The target was a 4,5-dioxygenase from Gammaproteobacteria: MTFPKNIHENYHAHIYFDQPSAGVAKQLRQQVIEQFSLPVGNFNEKLVGPHLMWSFSITFTSSDFEALIAWLENHRQSFSVLVHALTGDDLKDHTDFAYWLGTPVELNLSGL

The starting binder was a nanobody: QWQLVESGGGLVQAGGSLRLSCTASGFTIRISAMGWYRQTAGNEREWVAAIINGGFISYADSVKGRFTISRDNAKNTVYLQMNSLKPEDTAVYYCAASGNYTFSTPSLIKYWGQGTPVTVSS

Modelled complex:
């Protein structure tokens, strides 16, 4: 498991939650919206894409990386966060160019 | 050496009540979620109720309004009050604990009790 490194240009962060933690996850999503002027995705109470848990996303670039990652580390508490690059190679972006805050969760890589 | 010890299971008539308890001890990691799973014969374990650090409480839809989870921090004990019990609530009930806020993904649950059987007769 590797801590996120700022060696790419464009990124997604995905915060994973479930029905028991949805209330806390909504609070975290709202805090991100209030703290940053970054695109924040839908609050997905369903499985989307390669994600095998419920999630919401944050879209950001290398210029916001250090501020966002430091903030997430201080505010995510026990949530798992995937940070991955957006390079055009979806499989590498979710494997070689993927980083975790907290416990990694399984991804469905078969459609990438 | 960590332990999760359940008690309170048994046989009860439909419409009746039971109170399960789970006492936690010996954990060296921070526990962020505790709660209950249940398992019927031939099926996978399913989450029932969870209490998350910070006081957040959640229930599976099938038990909402009938079951109440609570915690006594002084005794390191989590309770499940089960009211208006139905035959479909018959299962082995497992106490579970997680270092993650997420509780409904069984593969992320590393700490399980031994289980306490509950039978609800019609």
């Amino acid at each position: 498991m590797t801590f996120p490194k700022n060696i790419h240009e464009n990124y997604h962060a995905h915060i994973y939650f479930d029905q028991p933690s949805a209330g806390v996850a909504k609070q975290l999503r709202q805090q991100v919206i209030e703290q940053f002027s970054l695109p924040v995705g839908n609050f997905n109470e369903k499985l989307v894409g390669p994600h095998l848990m419920w999630s919401f996303s944050i879209t950001f670039t290398s210029s916001d990386f250090e501020a966002l990652i430091a903030w997430l580390e201080n505010h995510r508490q026990s949530f798992s966060v995937l940070v991955h690059a957006l390079t055009g190679d979806d499989l590498k972006d979710h494997t070689d160019f993927a980083y975790w805050l907290g416990t990694p969760v399984e991804l469905n890589l078969s459609g990438l | 050496q960590w332990q999760l010890v359940e008690s309170g299971g048994g046989l009860v008539q439909a419409g009746g009540s039971l109170r399960l308890s789970c006492t936690a001890s010996g954990f060296t990691i921070r526990i962020s979620a505790m709660g209950w799973y249940r398992q019927t014969a031939g099926n996978e374990r399913e989450w029932v109720a969870a209490i998350i650090n910070g006081g957040f409480i959640s229930y599976a839809d099938s038990v909402k309004g009938r079951f109440t989870i609570s915690r006594d921090n002084a005794k390191n004990t989590v309770y499940l009050q089960m009211n208006s019990l139905k035959p479909e609530d018959t299962a082995v009930y497992y106490c579970a604990a997680s270092g993650n806020y997420t509780f409904s993904t069984p593969s992320l649950i590393k700490y399980w009790g031994q289980g306490t059987p509950v039978t609800v007769s019609s």

The site comprised target residues F17 to V24, which run from a strand into a helix, together with Q77 to S80, M53 and V105. The nanobody's CDR2 and framework W47 gathered around target P20, while CDR3 hydrogen-bonded to target D18 and Q77. Numbering is sequential along each chain. All structures and changes in binding were computed, and none was checked by experiment.

## Variant 1

The binder mutations were S to F at position 58, Y to T at 59 and L to N at 108. The original residues contacted target P20, Q19, and M53 and V105, respectively. Predicted binding was reduced. Without a reliable pose, the cause remained open.

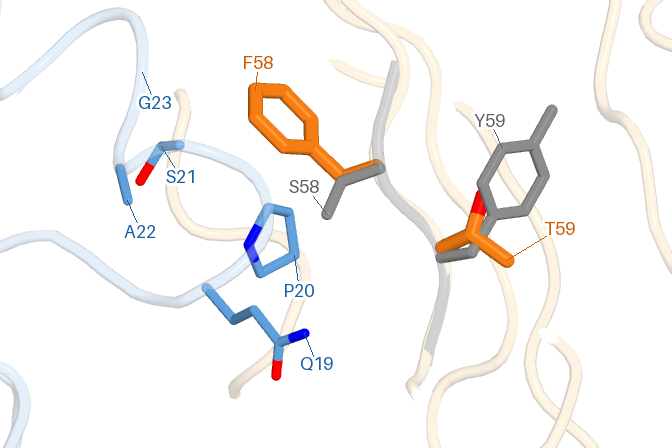
Positions 58 (S to F) and 59 (Y to T) on the baseline pose near target Q19 and P20, with old side chains gray, new ones orange and target residues blue. Each close-up shows one of several predicted models, with close polar atoms joined by dashes; some don't hold up in repeat predictions, and the text doesn't count them.

## Variant 2

Binder T102, which lay against target F17, D18 and M53, was mutated from T to L. Predicted binding was essentially unchanged. The leucine's placement was uncertain, and the baseline was kept.

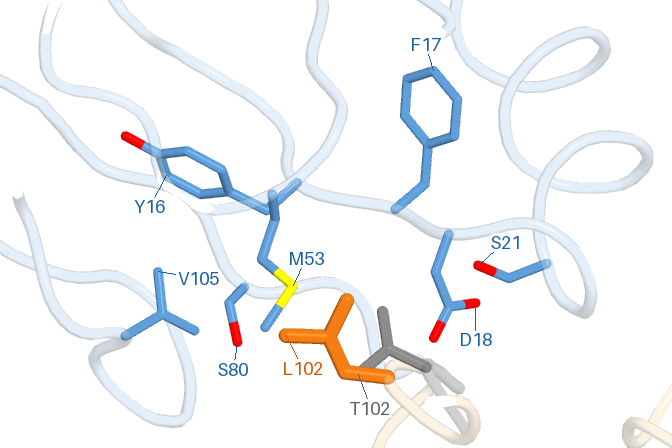
T to L at position 102, near target F17, D18 and M53.

## Variant 3

This variant combined S to N at position 104 with T to I at 105. Binder S104 hydrogen-bonded to target D18 through both backbone and side chain, whereas T105 only grazed the target. The predicted effect was negative. No dependable pose emerged, but asparagine may have fitted D18 less well than serine's short hydroxyl side chain.

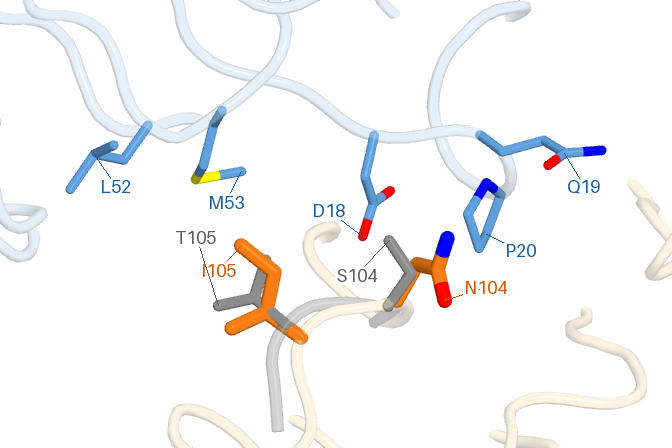
Positions 104 (S to N) and 105 (T to I), near target D18 and M53.

## Variant 4

The mutations were I to V at position 52, Y to R at 59 and Y to F at 101. Binder I52 brushed target P20, the Y59 backbone bonded to target Q19, and Y101 contacted target V24 and Q77 to F79. The variant was predicted to bind more weakly. Its geometry was unresolved, although removing the Y101 hydroxyl may have cost a hydrogen bond to target Q77.

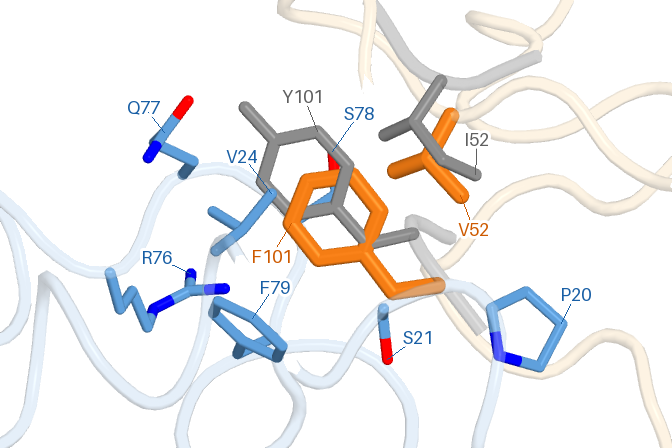
Positions 101 (Y to F) and 52 (I to V), near target P20 and Q77.

## Variant 5

S to V at position 58, Y to T at 59 and S to K at 104 altered residues contacting target D18 to P20. Together they were predicted to impair binding. No trustworthy pose showed whether the lysine reached the acidic target D18.

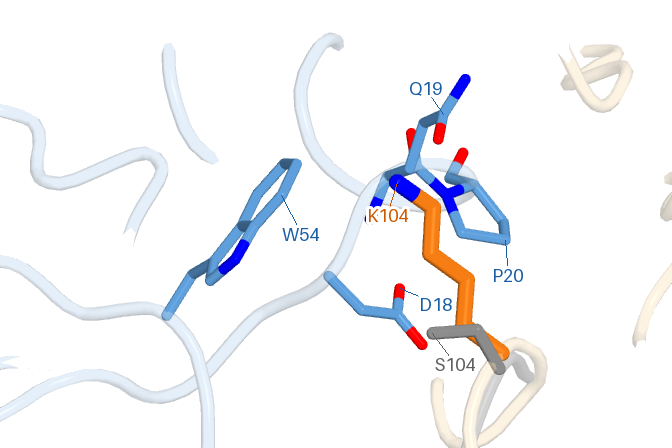
S to K at position 104, overlaid on the baseline pose near target D18.

## Variant 6

F to Y at position 56 accompanied N to P at 100 and T to G at 102. Binder F56 touched target V24, N100 bonded to target S80, and T102 met target F17, D18 and M53. The modelled interface deteriorated. Proline restricts a backbone and glycine loosens it, so CDR3 may have changed shape, though the pose was uncertain.

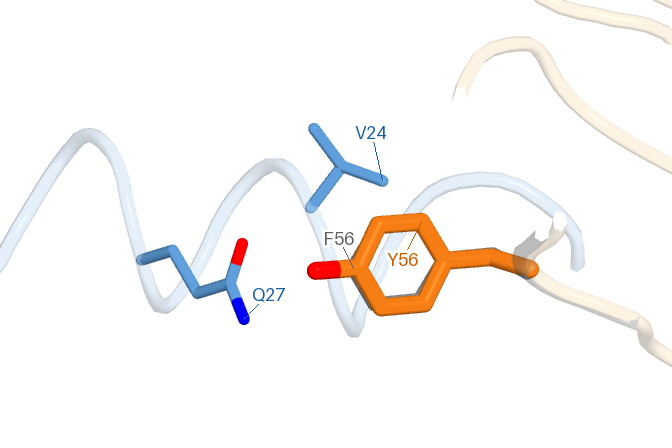
F to Y at position 56, overlaid on the baseline pose near target V24 and Q27.

## Variant 7

The mutations were S to L at position 58, G to H at 99 and S to K at 104. Both serines touched target P20, binder S104 also held target D18, and the glycine skimmed target S78. Predicted binding was reduced, with no reliable pose. As in variants 3 and 5, losing S104 was a plausible but unisolated cause.

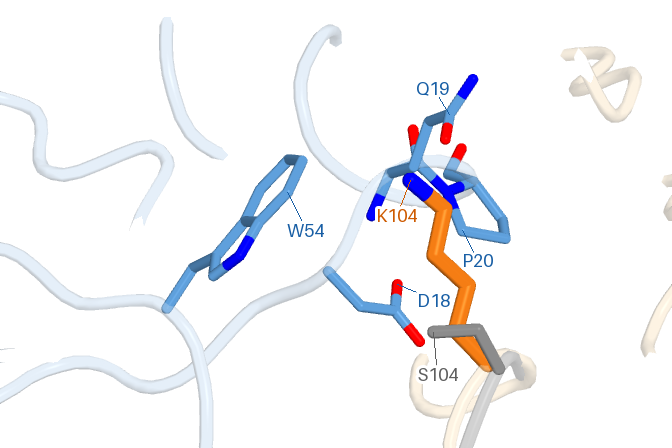
S to K at position 104, overlaid on the baseline pose near target D18 and P20.

## Variant 8

T to Y at position 102 enlarged the side chain facing target F17, D18 and M53. Predicted binding was improved, and this became the baseline. The tyrosine hydrogen-bonded to the backbone of target Y16 and S80 and packed against both, as well as F17, M53 and F79. Its reach apparently outweighed lost contacts between binder N100 and target S80, and binder L108 and target V105.

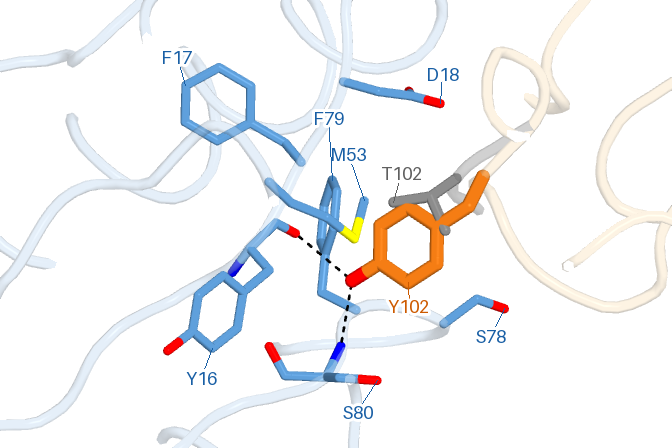
T to Y at position 102, near target Y16, F79 and S80.

## Variant 9

A to S at position 50 added a hydroxyl to a methyl group resting on target P20. The predicted effect was strongly negative. No firm pose was obtained, but burying a polar group against proline's nonpolar ring was a likely penalty.

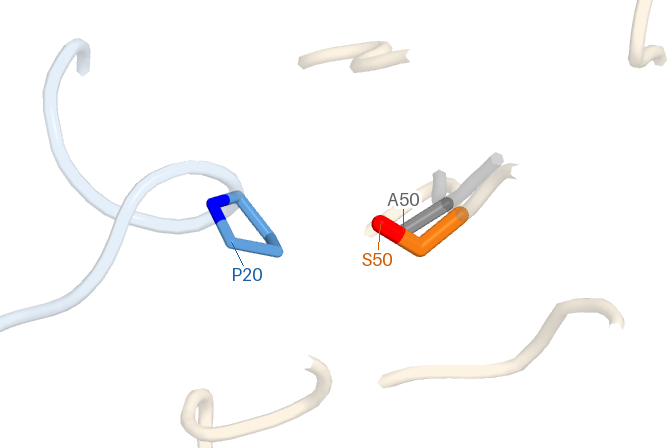
A to S at position 50, beside target P20.

## Variant 10

This variant carried I to T at position 31, Y to I at 102 and S to A at 104. Binder I31 had no consistent contact, while Y102 bonded to target Y16 and S80, and S104 to target D18. It was predicted to bind more weakly. The structure was uncertain, but the loss of hydrogen-bonding hydroxyls probably contributed.

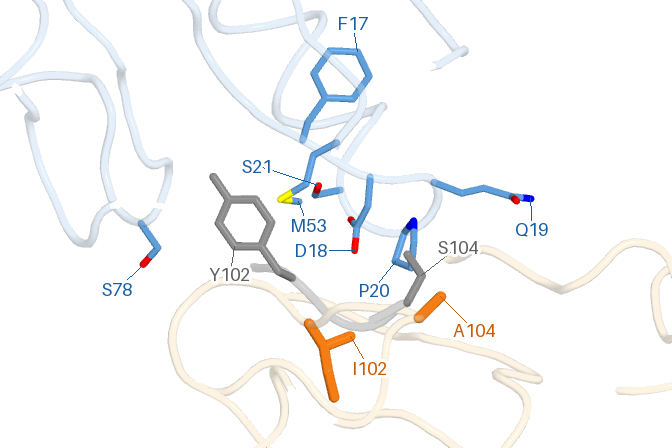
Positions 102 (Y to I) and 104 (S to A) on the baseline pose near target F17 and D18.

## Variant 11

A to V at position 50, Y to L at 102 and F to M at 103 changed the tyrosine reaching target Y16 and S80 and residues lying on target P20. The modelled interface deteriorated. Packing around P20 may have suffered, although no dependable pose showed this.

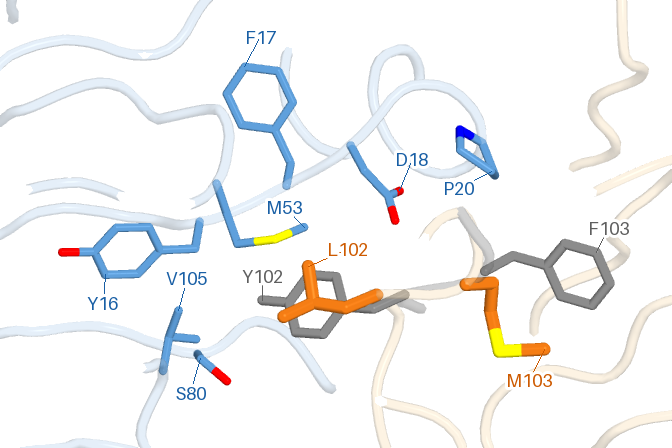
Positions 102 (Y to L) and 103 (F to M), near target F17 and P20.

## Variant 12

Y to F at position 102 removed the hydroxyl bonded to the target backbone, and F to R at 103 replaced a ring lying on target P20. Predicted binding was greatly reduced. The pose was unresolved, and either the missing hydroxyl or a charge beside proline could have been responsible.

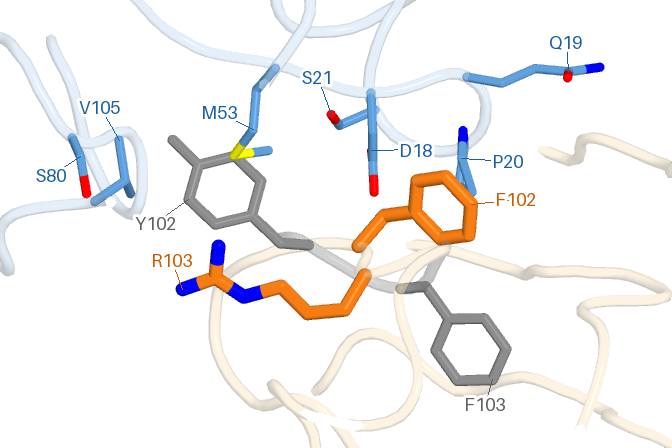
Positions 102 (Y to F) and 103 (F to R) on the baseline pose near target P20 and S80.

## Variant 13

I to F at position 52 was paired with Y to S at 101. Binder I52 now rested on target P20, and Y101 spanned target S21, V24 and Q77 to F79. The modelled interface improved, and both mutations entered the baseline. Binder F52 covered target P20, S21 and V24, while S101 bonded to the backbone of target S78. These gains plausibly offset the lost hydrogen bonds to target Q19 and Q77.

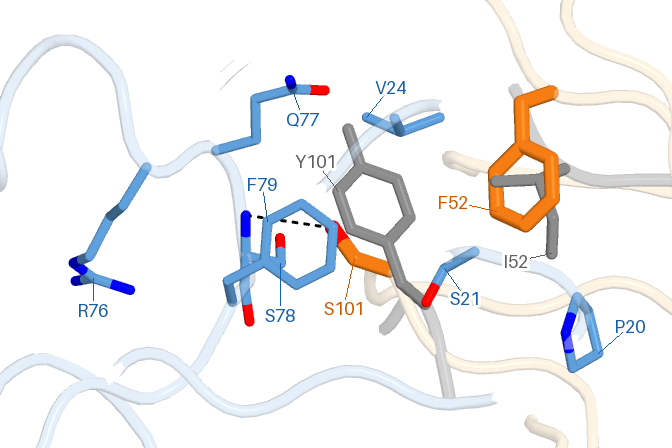
Positions 101 (Y to S) and 52 (I to F), near target P20, V24 and S78.

## Variant 14

S to Y at position 101 restored tyrosine where serine had touched target S78 and F79. The predicted effect was negative. Tyrosine bonded to target S21 and Q77, but the S78 bond disappeared, binder F52 left target V24, and binder Y102 left target F79. The larger ring may have crowded its neighbours in this background.

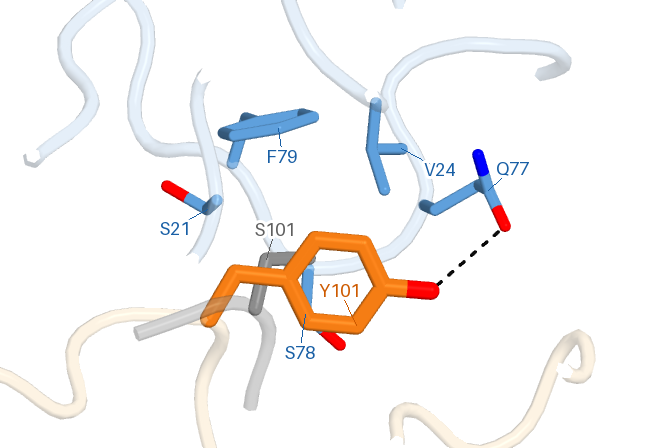
S to Y at position 101, near target V24, Q77 and S78.

## Variant 15

Y to L at position 102 replaced the side chain bonded to target Y16 and S80. This was predicted to impair binding severely. Leucine retained only the packing against target F17, D18 and M53, and binder S101 lost hold of target S78. The tyrosine had probably also steadied its neighbour.

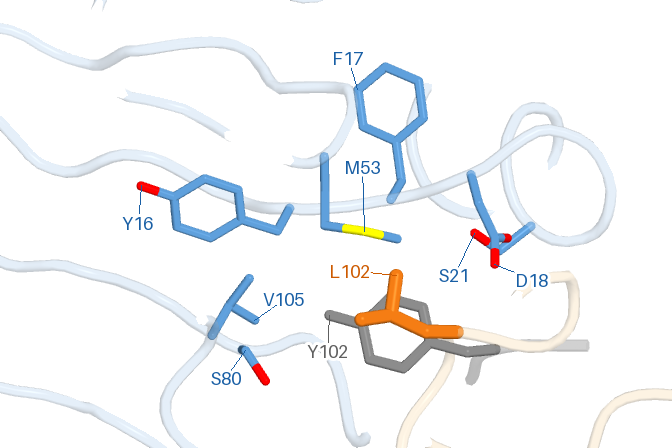
Y to L at position 102, near target Y16, M53 and S80.

## Variant 16

S to Y at position 101 and Y to L at 102 together replaced residues bonded to the backbone of target S78, Y16 and S80. Predicted binding was sharply reduced. Binder Y101 bonded to target S21 and Q77, and binder S58 to target P20, but these bonds apparently could not replace those lost.

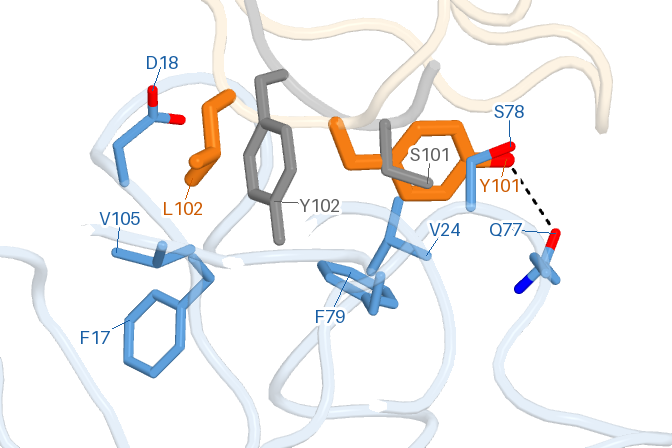
Positions 102 (Y to L) and 101 (S to Y), near target F17 and Q77.

## Variant 17

N to D at position 53 joined S to Y at 101 and Y to L at 102. Binder N53 had no stable contact, whereas the other two bonded to the target backbone. The variant was predicted to bind much more tightly and became the baseline.

Only binder D53 distinguished it from variant 16, so that mutation accounted for the reversal. Binder Y101 gained a backbone-to-backbone bond with target S78, and binder L108 settled against target M53. Yet the aspartate itself only brushed target S78, so its contacts did not explain the large gain. An electrostatic effect or a shift in loop shape was possible.

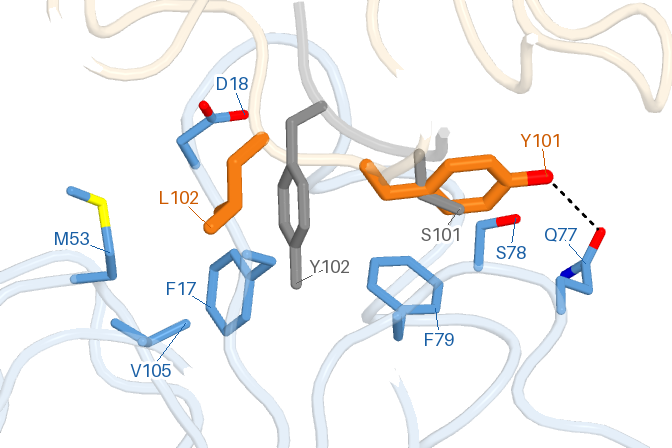
Positions 102 (Y to L) and 101 (S to Y), near target M53 and S78.

## Variant 18

The mutations were S to D at position 32, L to D at 102 and S to T at 104. The serines bonded to target S78 and D18, respectively, and the leucine lay against target F17, D18 and M53. The modelled interface deteriorated markedly. No reliable pose emerged, but binder D102 may have repelled target D18 and sacrificed nonpolar packing.

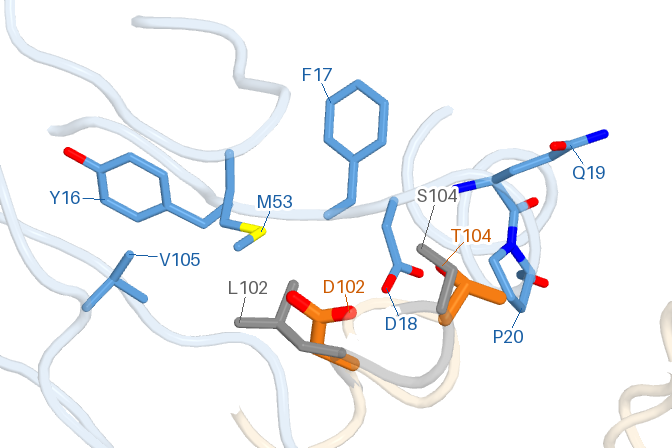
Positions 102 (L to D) and 104 (S to T) on the baseline pose near target D18 and M53.

## What the predictions favored

Variant 17 was the best design overall: QWQLVESGGGLVQAGGSLRLSCTASGFTIRISAMGWYRQTAGNEREWVAAIFDGGFISYADSVKGRFTISRDNAKNTVYLQMNSLKPEDTAVYYCAASGNYLFSTPSLIKYWGQGTPVTVSS

It differed from the start by I to F at position 52, N to D at 53 and T to L at 102, and its predicted binding was greatly improved.

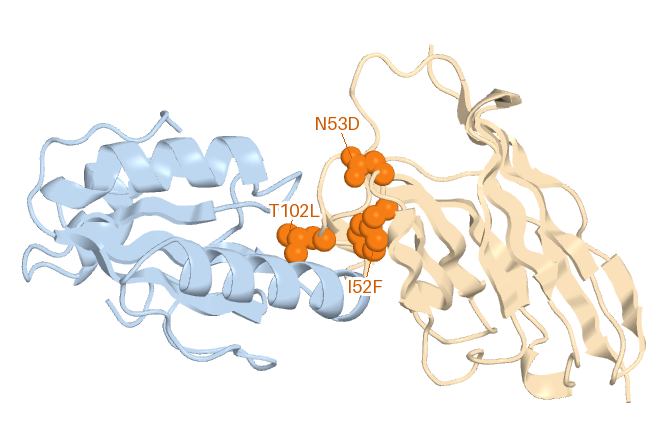
The final complex, with the target pale blue, the binder pale orange and side chains differing from the start as orange spheres.

The predictions favored a largely nonpolar enclosure for target P20, formed by binder W47, A50, F52 and F103. Hydrogen bonds surrounded it: binder S104 and the F103 backbone held target D18, binder S58 held the target P20 backbone, and binder S32 and Y101 engaged the target loop at Q77 and S78.

Binder positions 53, 101 and 102 were best chosen together. With N53, the predictions favored a small S101 beside a long, hydrogen-bonding Y102. With the acidic D53, aromatic Y101 and nonpolar L102 did better still. The predictions argued against a hydroxyl at position 50 and, less certainly because the mutations came in groups, against replacing S58 or S104 or placing a charge at 102 or 103.